# A minibinder along the strand of a universal stress protein

The surface this binder covers centres on a β-strand near the C-terminus of its target, a universal stress protein from a Deltaproteobacteria bacterium. It extends over the flanking loops, nearby helices and the target's N-terminus.

Target sequence: MTFQKILCPIDFSEDSQQALQVAAETARASRAMLVLLYVWQPQQWMTDYGMQWPNEVLLEAQALEEGKLATYRTDAQRLGAPEVVTKLLRGEPWDQIVSVAREDPGIDLIVMGTHGRTGLRRALIGSVAERVVRHAPCTVMVVRAPQAKQPA

Starting binder, 71 residues: SPPLPPLIRVIIFNAPGAPPFTEAEVRALDELVLSLPFPDDVRIRIEIYDHFPTDGDDSLRHRREVRYPIR

Predicted starting complex, target first:
């Protein structure tokens, strides 16, 4: 099976790191373009009353997040993804993920972590992943990183 | 007994409203995931659904677990 363009949402969790590896290796296998998407949530750039943080604070915070995203791009390139681009957007994660996939009809696969930084482990997949699965215009591959091992 | 190797789960869902995966597509997705260069001493579990499951409904098309490296 061959994909043309793969969207990989990132939130820097362990599941997201595993999803990156799967996405990059799938992009290598398909010779697909890989789009890394980080959605910067409102809580990271707005006060409790909906006011934006001062520009100096936001620029410093954004530079840190861009640095982390660039590290993921480098890792994906090392794994053999032939073309890797990054996007940083503001908004609700599931909504932005689905919107990017709908607005770029070349995207034919989404590869994402099953649970984010705060996801419940009892559910089949986390709430962001579930909303993406229910609304995405293409196949979604949800990846879960290894958790605590059963002791010997 | 010794601990089981780490488990990496890959769960695949079709787009809502798309036709169900064909048998050939299910096989191709399984082969694609298992062809990826996972580290030695991990377990890979692949699950393929036609849609997100609901109460009393199960769209599971394929479930397989293998240990790397594949013999």

The binder's first strand pairs with the target's through backbone hydrogen bonds, while its first helix lies against the target's M1 and F3. Every structure and binding outcome here comes from modelling, not measurement. Replacements always name binder residues, and each variant is built on, and compared with, the best design so far.

## The paired strand and the helix beside it

The first variant combines I8→Q and L29→T. I8 rests against the target's Q18 and P146, and L29 against its M1. Together, the replacements leave predicted affinity about the same. The binder shifts, with Q8 grazing the target's V133, A136, C138 and V140, and T29 its L124. New contacts, such as binder L32 with target L124, may offset those lost. The starting design stays.

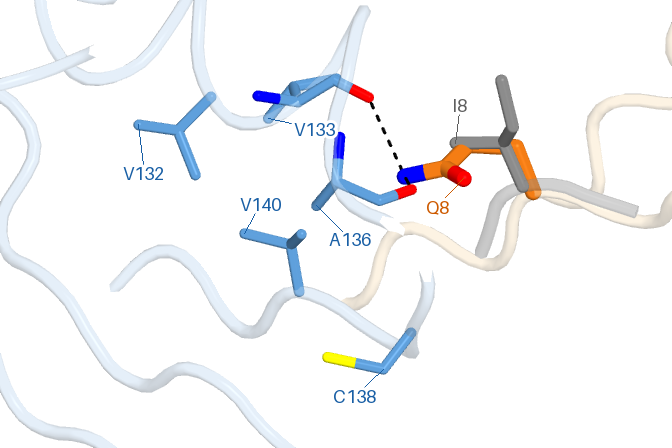
I8→Q near target V132, V133, A136, C138 and V140, with the old binder laid onto the new pose (old side chain gray, new orange, target blue). The close-ups each come from a single predicted structure, whose polar contacts are dashed; only those that persist from model to model count as bonds in the text.

Next come L29→P and L36→F, at residues touching the target's M1 and E25, respectively. With both introduced, we see far looser predicted binding. The model cannot place the binder reliably. Proline within a helix removes a backbone hydrogen bond and may distort it, though the bulkier F36 could also contribute.

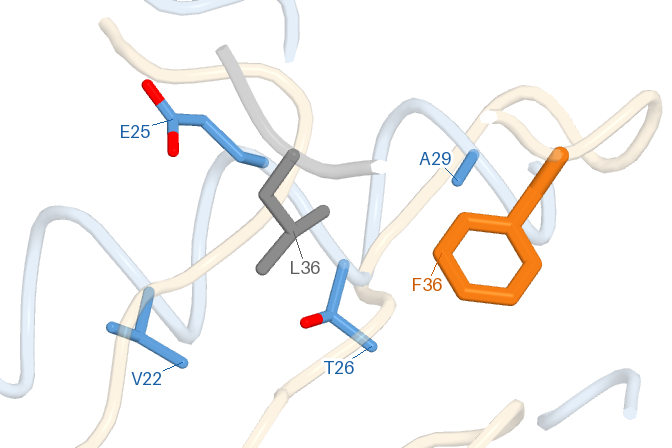
L36→F laid onto the earlier design's pose, near target V22, E25, T26 and A29.

I11→P alters a residue whose backbone hydrogen-bonds to the target's V142, and A15→G one touching its C138. With these in place, the binder is expected to bind far worse. Yet P11 keeps a backbone bond to V142, G15 gains one to C138, and binder P16 reaches target H135. These contacts do not explain the loss, but proline may strain the strand and glycine loosen the loop.

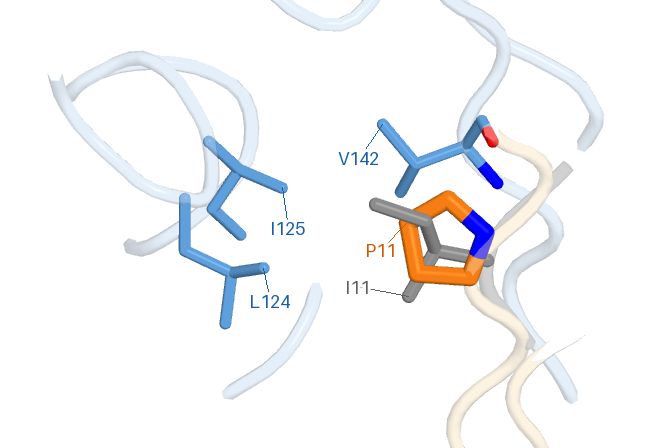
I11→P beside target L124, I125 and V142.

F13→L comes with N14→M. F13 lies against the target's I125, V133 and V142 and bonds to the V140 backbone, while N14 only brushes T139. Following these replacements, the target is predicted to be bound far less well. No dependable pose emerges. Leucine may fill this hydrophobic patch less fully than a ring, although M14's part is unknown.

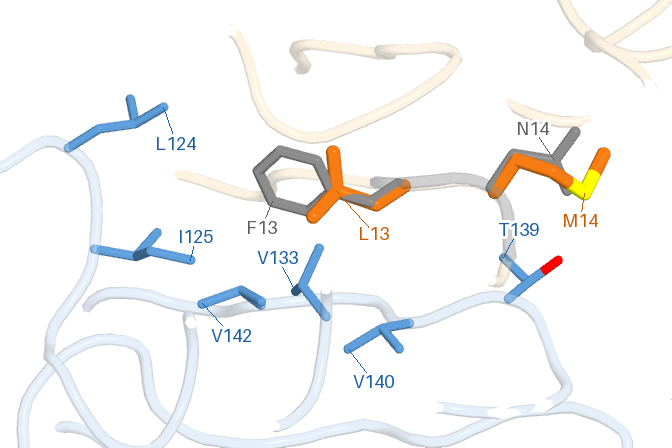
F13→L and N14→M laid onto the earlier design's pose, near target L124, I125, V133, T139, V140 and V142.

S1→P changes a terminal residue that grazes the target's A152, and A15→G again removes the methyl group beside C138. Once both are made, the binder holds the target far more loosely in the model. Its placement is uncertain. Both variants with G15 fare badly, suggesting that alanine helps shape this loop, but neither tests it alone.

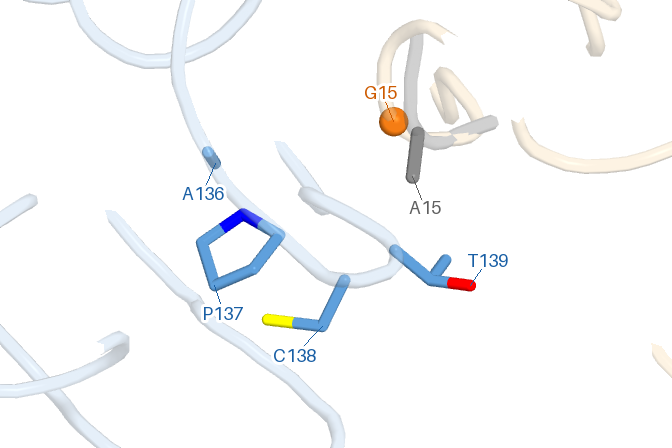
A15→G near target A136, P137, C138 and T139.

I12→V shortens a side chain on the target's M141, and L29→I reshapes one on its M1. For predicted binding, the pair is strongly unfavorable. Both new residues keep the same partners, so the contacts offer no explanation. Isoleucine's β-branch may suit the helix less well than leucine does.

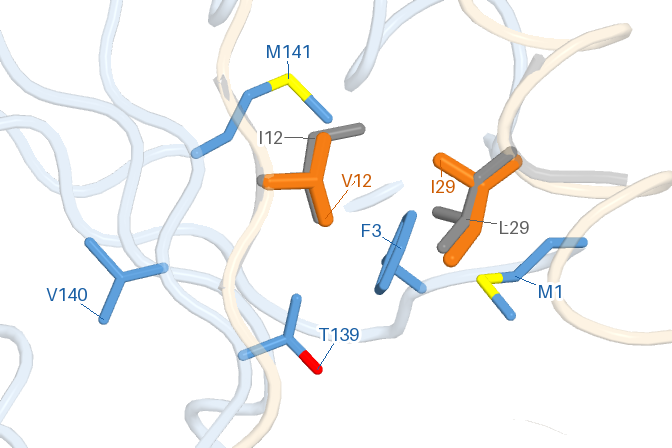
I12→V and L29→I with target M1, F3, T139, V140 and M141.

## The strand and its adjoining loops

I12→G removes the side chain on the target's M141, while P16→D replaces a proline against its R134. Introduced together, they improve predicted affinity. G12 only skims V140 and M141, but D16 touches R134 and H135 and forms a backbone hydrogen bond with A136. Binder I11, A15 and L32 also gain contacts with target L124, P137 and T26, respectively.

Unlike proline, aspartate has a backbone NH to offer, and its charge suits a nearby arginine. Glycine may meanwhile let the binder settle differently, so neither earns sole credit. This becomes the best design so far.

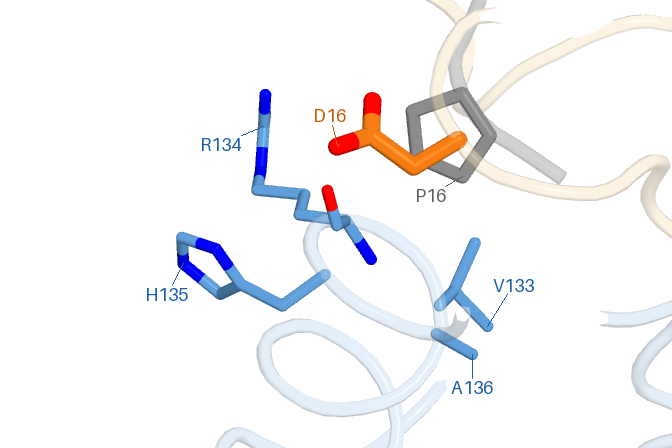
P16→D beside target V133, R134, H135 and A136.

P2→G affects a residue with no lasting target contact. Its partner, I11→T, affects one that now touches the target's L124 and V142 and bonds to the V142 backbone. If we introduce both, we see tighter predicted binding. G2 remains free, and T11 keeps the backbone bond while losing the side-chain packing. Threonine suits strands and is more polar, which may help, but the contacts do not explain the gain. Both replacements are carried forward.

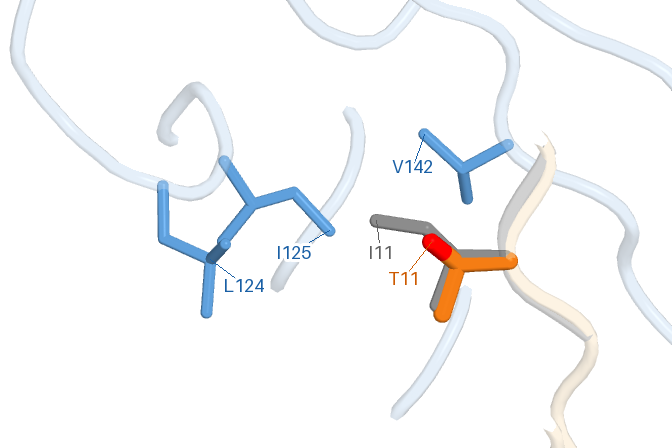
I11→T beside target L124, I125 and V142.

R9→D is paired with L36→H. R9 bonds to the backbone of the target's R144 and lies against it, bringing positive charges close, while L36 touches V22 and E25. With both in place, the binder is expected to bind about as well. D9 keeps the backbone bond and H36 keeps both partners. Relief of the charge repulsion may be balanced by lost packing on R144. Neither replacement is kept.

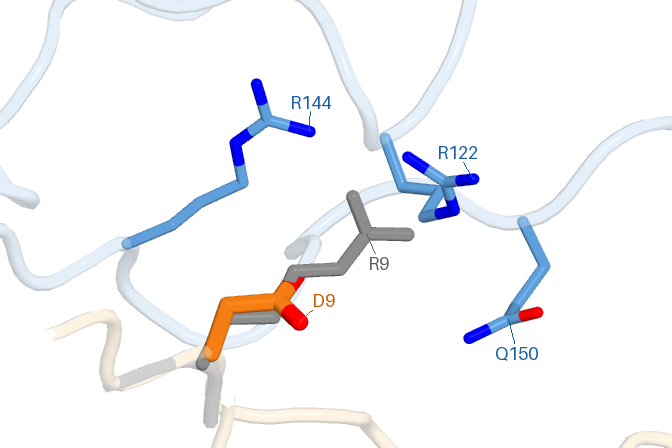
R9→D with target R122, R144 and Q150.

## Contacts around the central strand

L29→M changes the contact with the target's M1, and F52→A removes a ring lying across its I125, E130, V133 and R134. Following these replacements, the target is predicted to be bound less well. M29 keeps M1 and adds M141, but A52 only grazes V133 and R134. The lost ring contacts plausibly outweigh that addition.

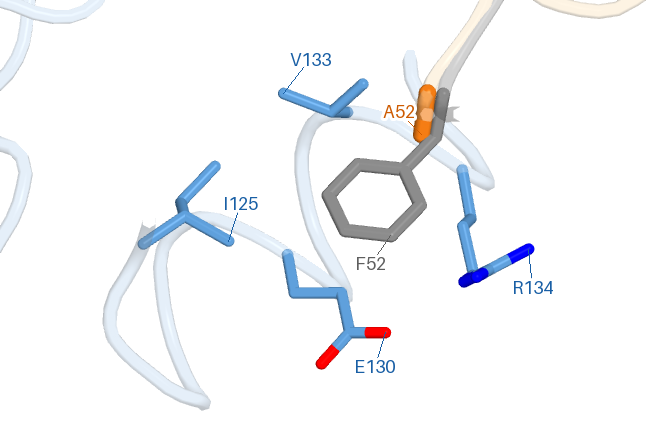
F52→A with target I125, E130, V133 and R134.

P6→L and L7→A sit where the binder's strand begins. P6 touches the target's P146, and L7 brushes R144, A145 and P146. Once they are made, modelled binding is far looser. The binder adopts a different pose, with L6 on target C138, and A7 touching T139 and bonding to the V140 backbone. The original residues may help keep the strands in register.

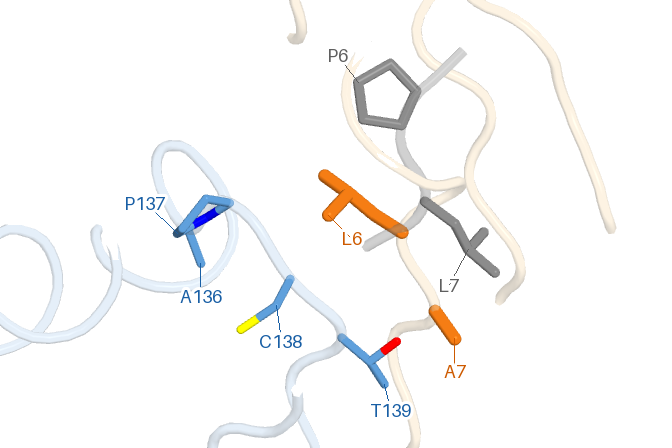
L7→A and P6→L near target A136, P137, C138 and T139, with the old binder laid onto the new pose.

E25→F replaces a binder residue against the target's M1, and L36→E one against the target's V22 and E25. The pair is strongly unfavorable for predicted binding. No reliable pose is found. E36 would put a negative charge beside the target's own glutamate, and F25 might crowd M1.

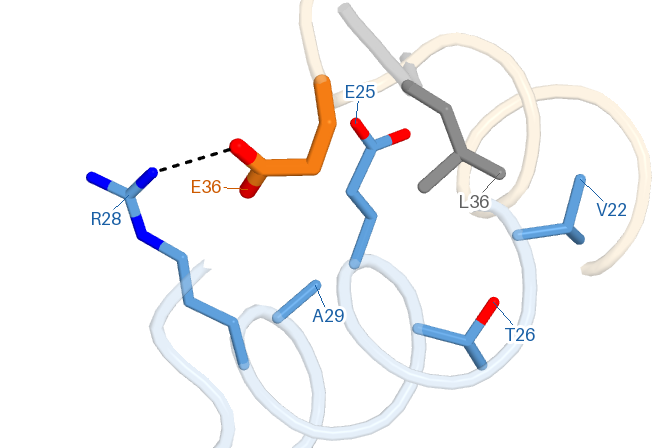
L36→E near target V22, E25, T26, R28 and A29.

F13→D is combined with N14→R. F13 rests on the target's V133 and V142 and bonds to the V140 backbone, while N14 skims C138 and T139. Introduced into the binder, they sharply reduce predicted affinity. The binder has no trustworthy placement. Burying aspartate against valines would be costly, though N14 changes here too, as it did alongside leucine.

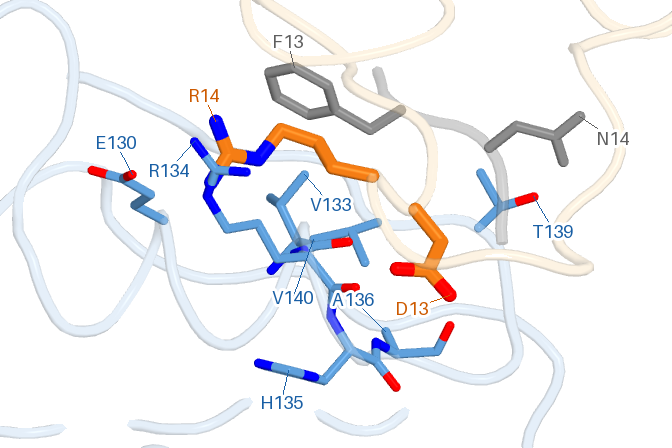
F13→D and N14→R laid onto the earlier design's pose, near target E130, V133, R134, H135, A136, T139 and V140.

L7→R changes a residue brushing the target's R144, A145 and P146, and F38→L one resting on its V22. If we introduce both, we see far looser predicted binding. R7 makes the same faint contacts, while L38 touches Q21 instead of V22. Losing a hydrophobic partner may matter, as may adding positive charge near R144.

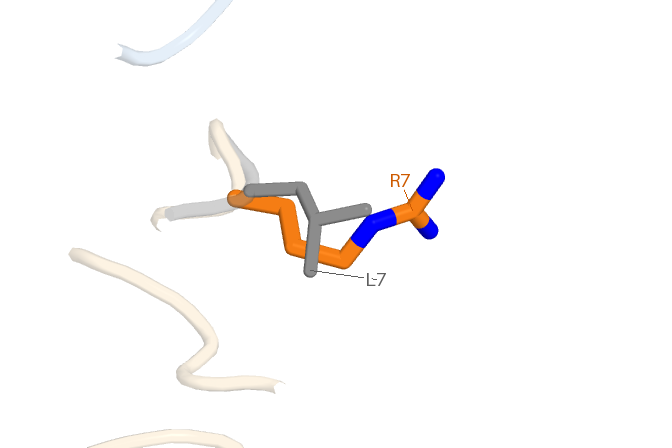
L7→R, with no target residue close enough to be drawn.

R9→Y alters the residue paired with the target's R144, and A28→Y enlarges one touching its M1. With these in place, the binder is expected to bind far worse. Y9 keeps its backbone bond and packing, Y28 adds a hydrogen bond to the M1 backbone, and binder F13 regains target I125. However, binder L32 loses target T26. The tyrosine at 28 may push the helix aside, though the contacts hardly account for so large a loss.

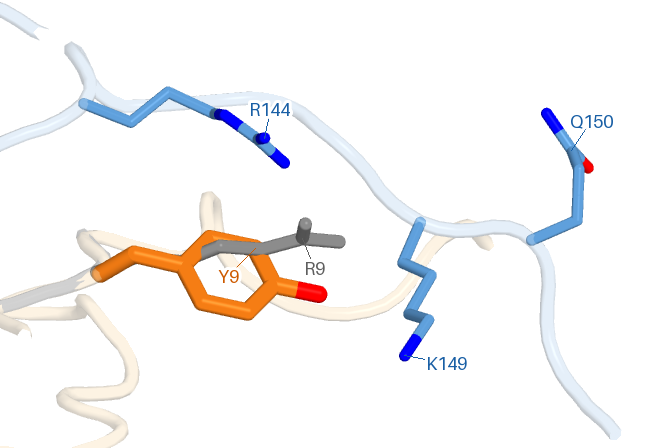
R9→Y with target R144, K149 and Q150.

A28→G removes a methyl group against the target's M1, and F52→M replaces the ring on its I125, E130, V133 and R134. Following these replacements, the target is predicted to be bound far less well. The model settles on no clear pose. Glycine may weaken the helix, and flexible methionine may substitute poorly for a flat ring.

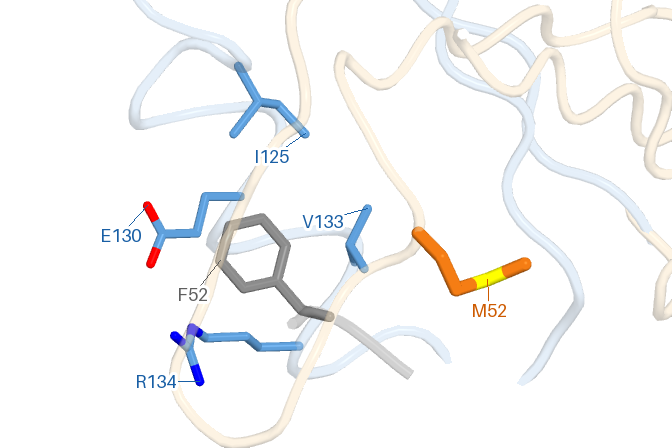
F52→M laid onto the earlier design's pose, near target I125, E130, V133 and R134.

R9→F and F52→L revisit the contact with the target's R144 and the patch formed by its I125, E130, V133 and R134. Once both are made, modelled binding is far looser. Both positions keep their partners, but binder F38 loses target V22. The cause is unclear. Shrinking F52 may not be the whole story, since the alanine variant lost less, and both variants with a ring at 9 fare badly.

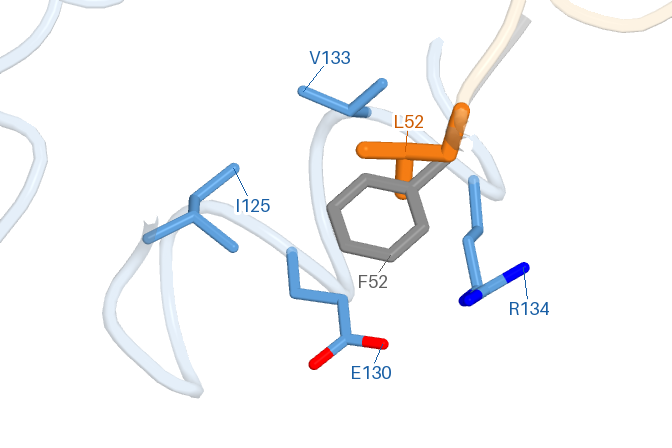
F52→L with target I125, E130, V133 and R134.

A15→L enlarges a residue against the target's P137 and C138, while V33→T adds a hydroxyl where the binder meets M141. For predicted binding, the pair is strongly unfavorable. The binder cannot be placed with any certainty. Leucine may be too large for this spot, and threonine too polar beside methionine.

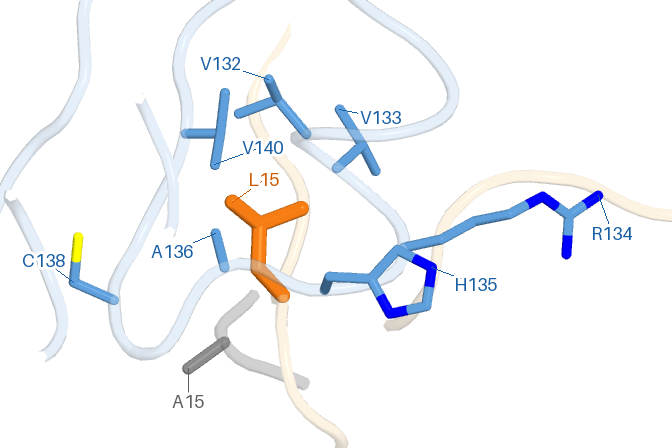
A15→L laid onto the earlier design's pose, near target V132, V133, R134, H135, A136, C138 and V140.

## The whole interface

The best design overall carries P2→G, I11→T, I12→G and P16→D. It is predicted to bind far better than the starting design, with a confidently modelled interface.

Final binder: SGPLPPLIRVTGFNADGAPPFTEAEVRALDELVLSLPFPDDVRIRIEIYDHFPTDGDDSLRHRREVRYPIR

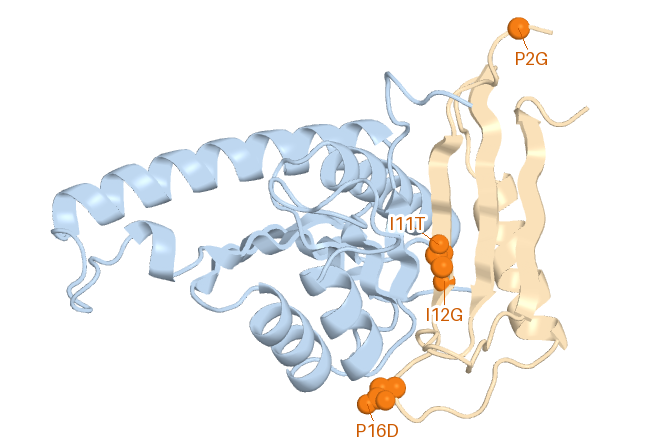
The final complex, with the target pale blue, the binder pale orange and side chains that differ from the start as orange spheres.

Because replacements come in pairs, preferences at single positions remain inferences. The predictions favor a strand whose positions 9, 11 and 13 make backbone bonds to the target's R144, V142 and V140. Large hydrophobic side chains are not needed all along it, since threonine at 11 and glycine at 12 belong to the best design. In the following loop, they favor alanine at 15 and aspartate at 16, beside the target's R134 to C138.

They also favor phenylalanines at 13 and 52 over the patch around target V133, and at 38 against target V22. Binder A28, L29, L32 and V33 supply nonpolar cover for the target's M1, F3, T26 and M141, while P6 and L7 may help hold the register. The predictions argue against proline within the strand or helix, glycine or bulk at 15 and 28, aromatic rings at 9, and negative charge at 13 or 36.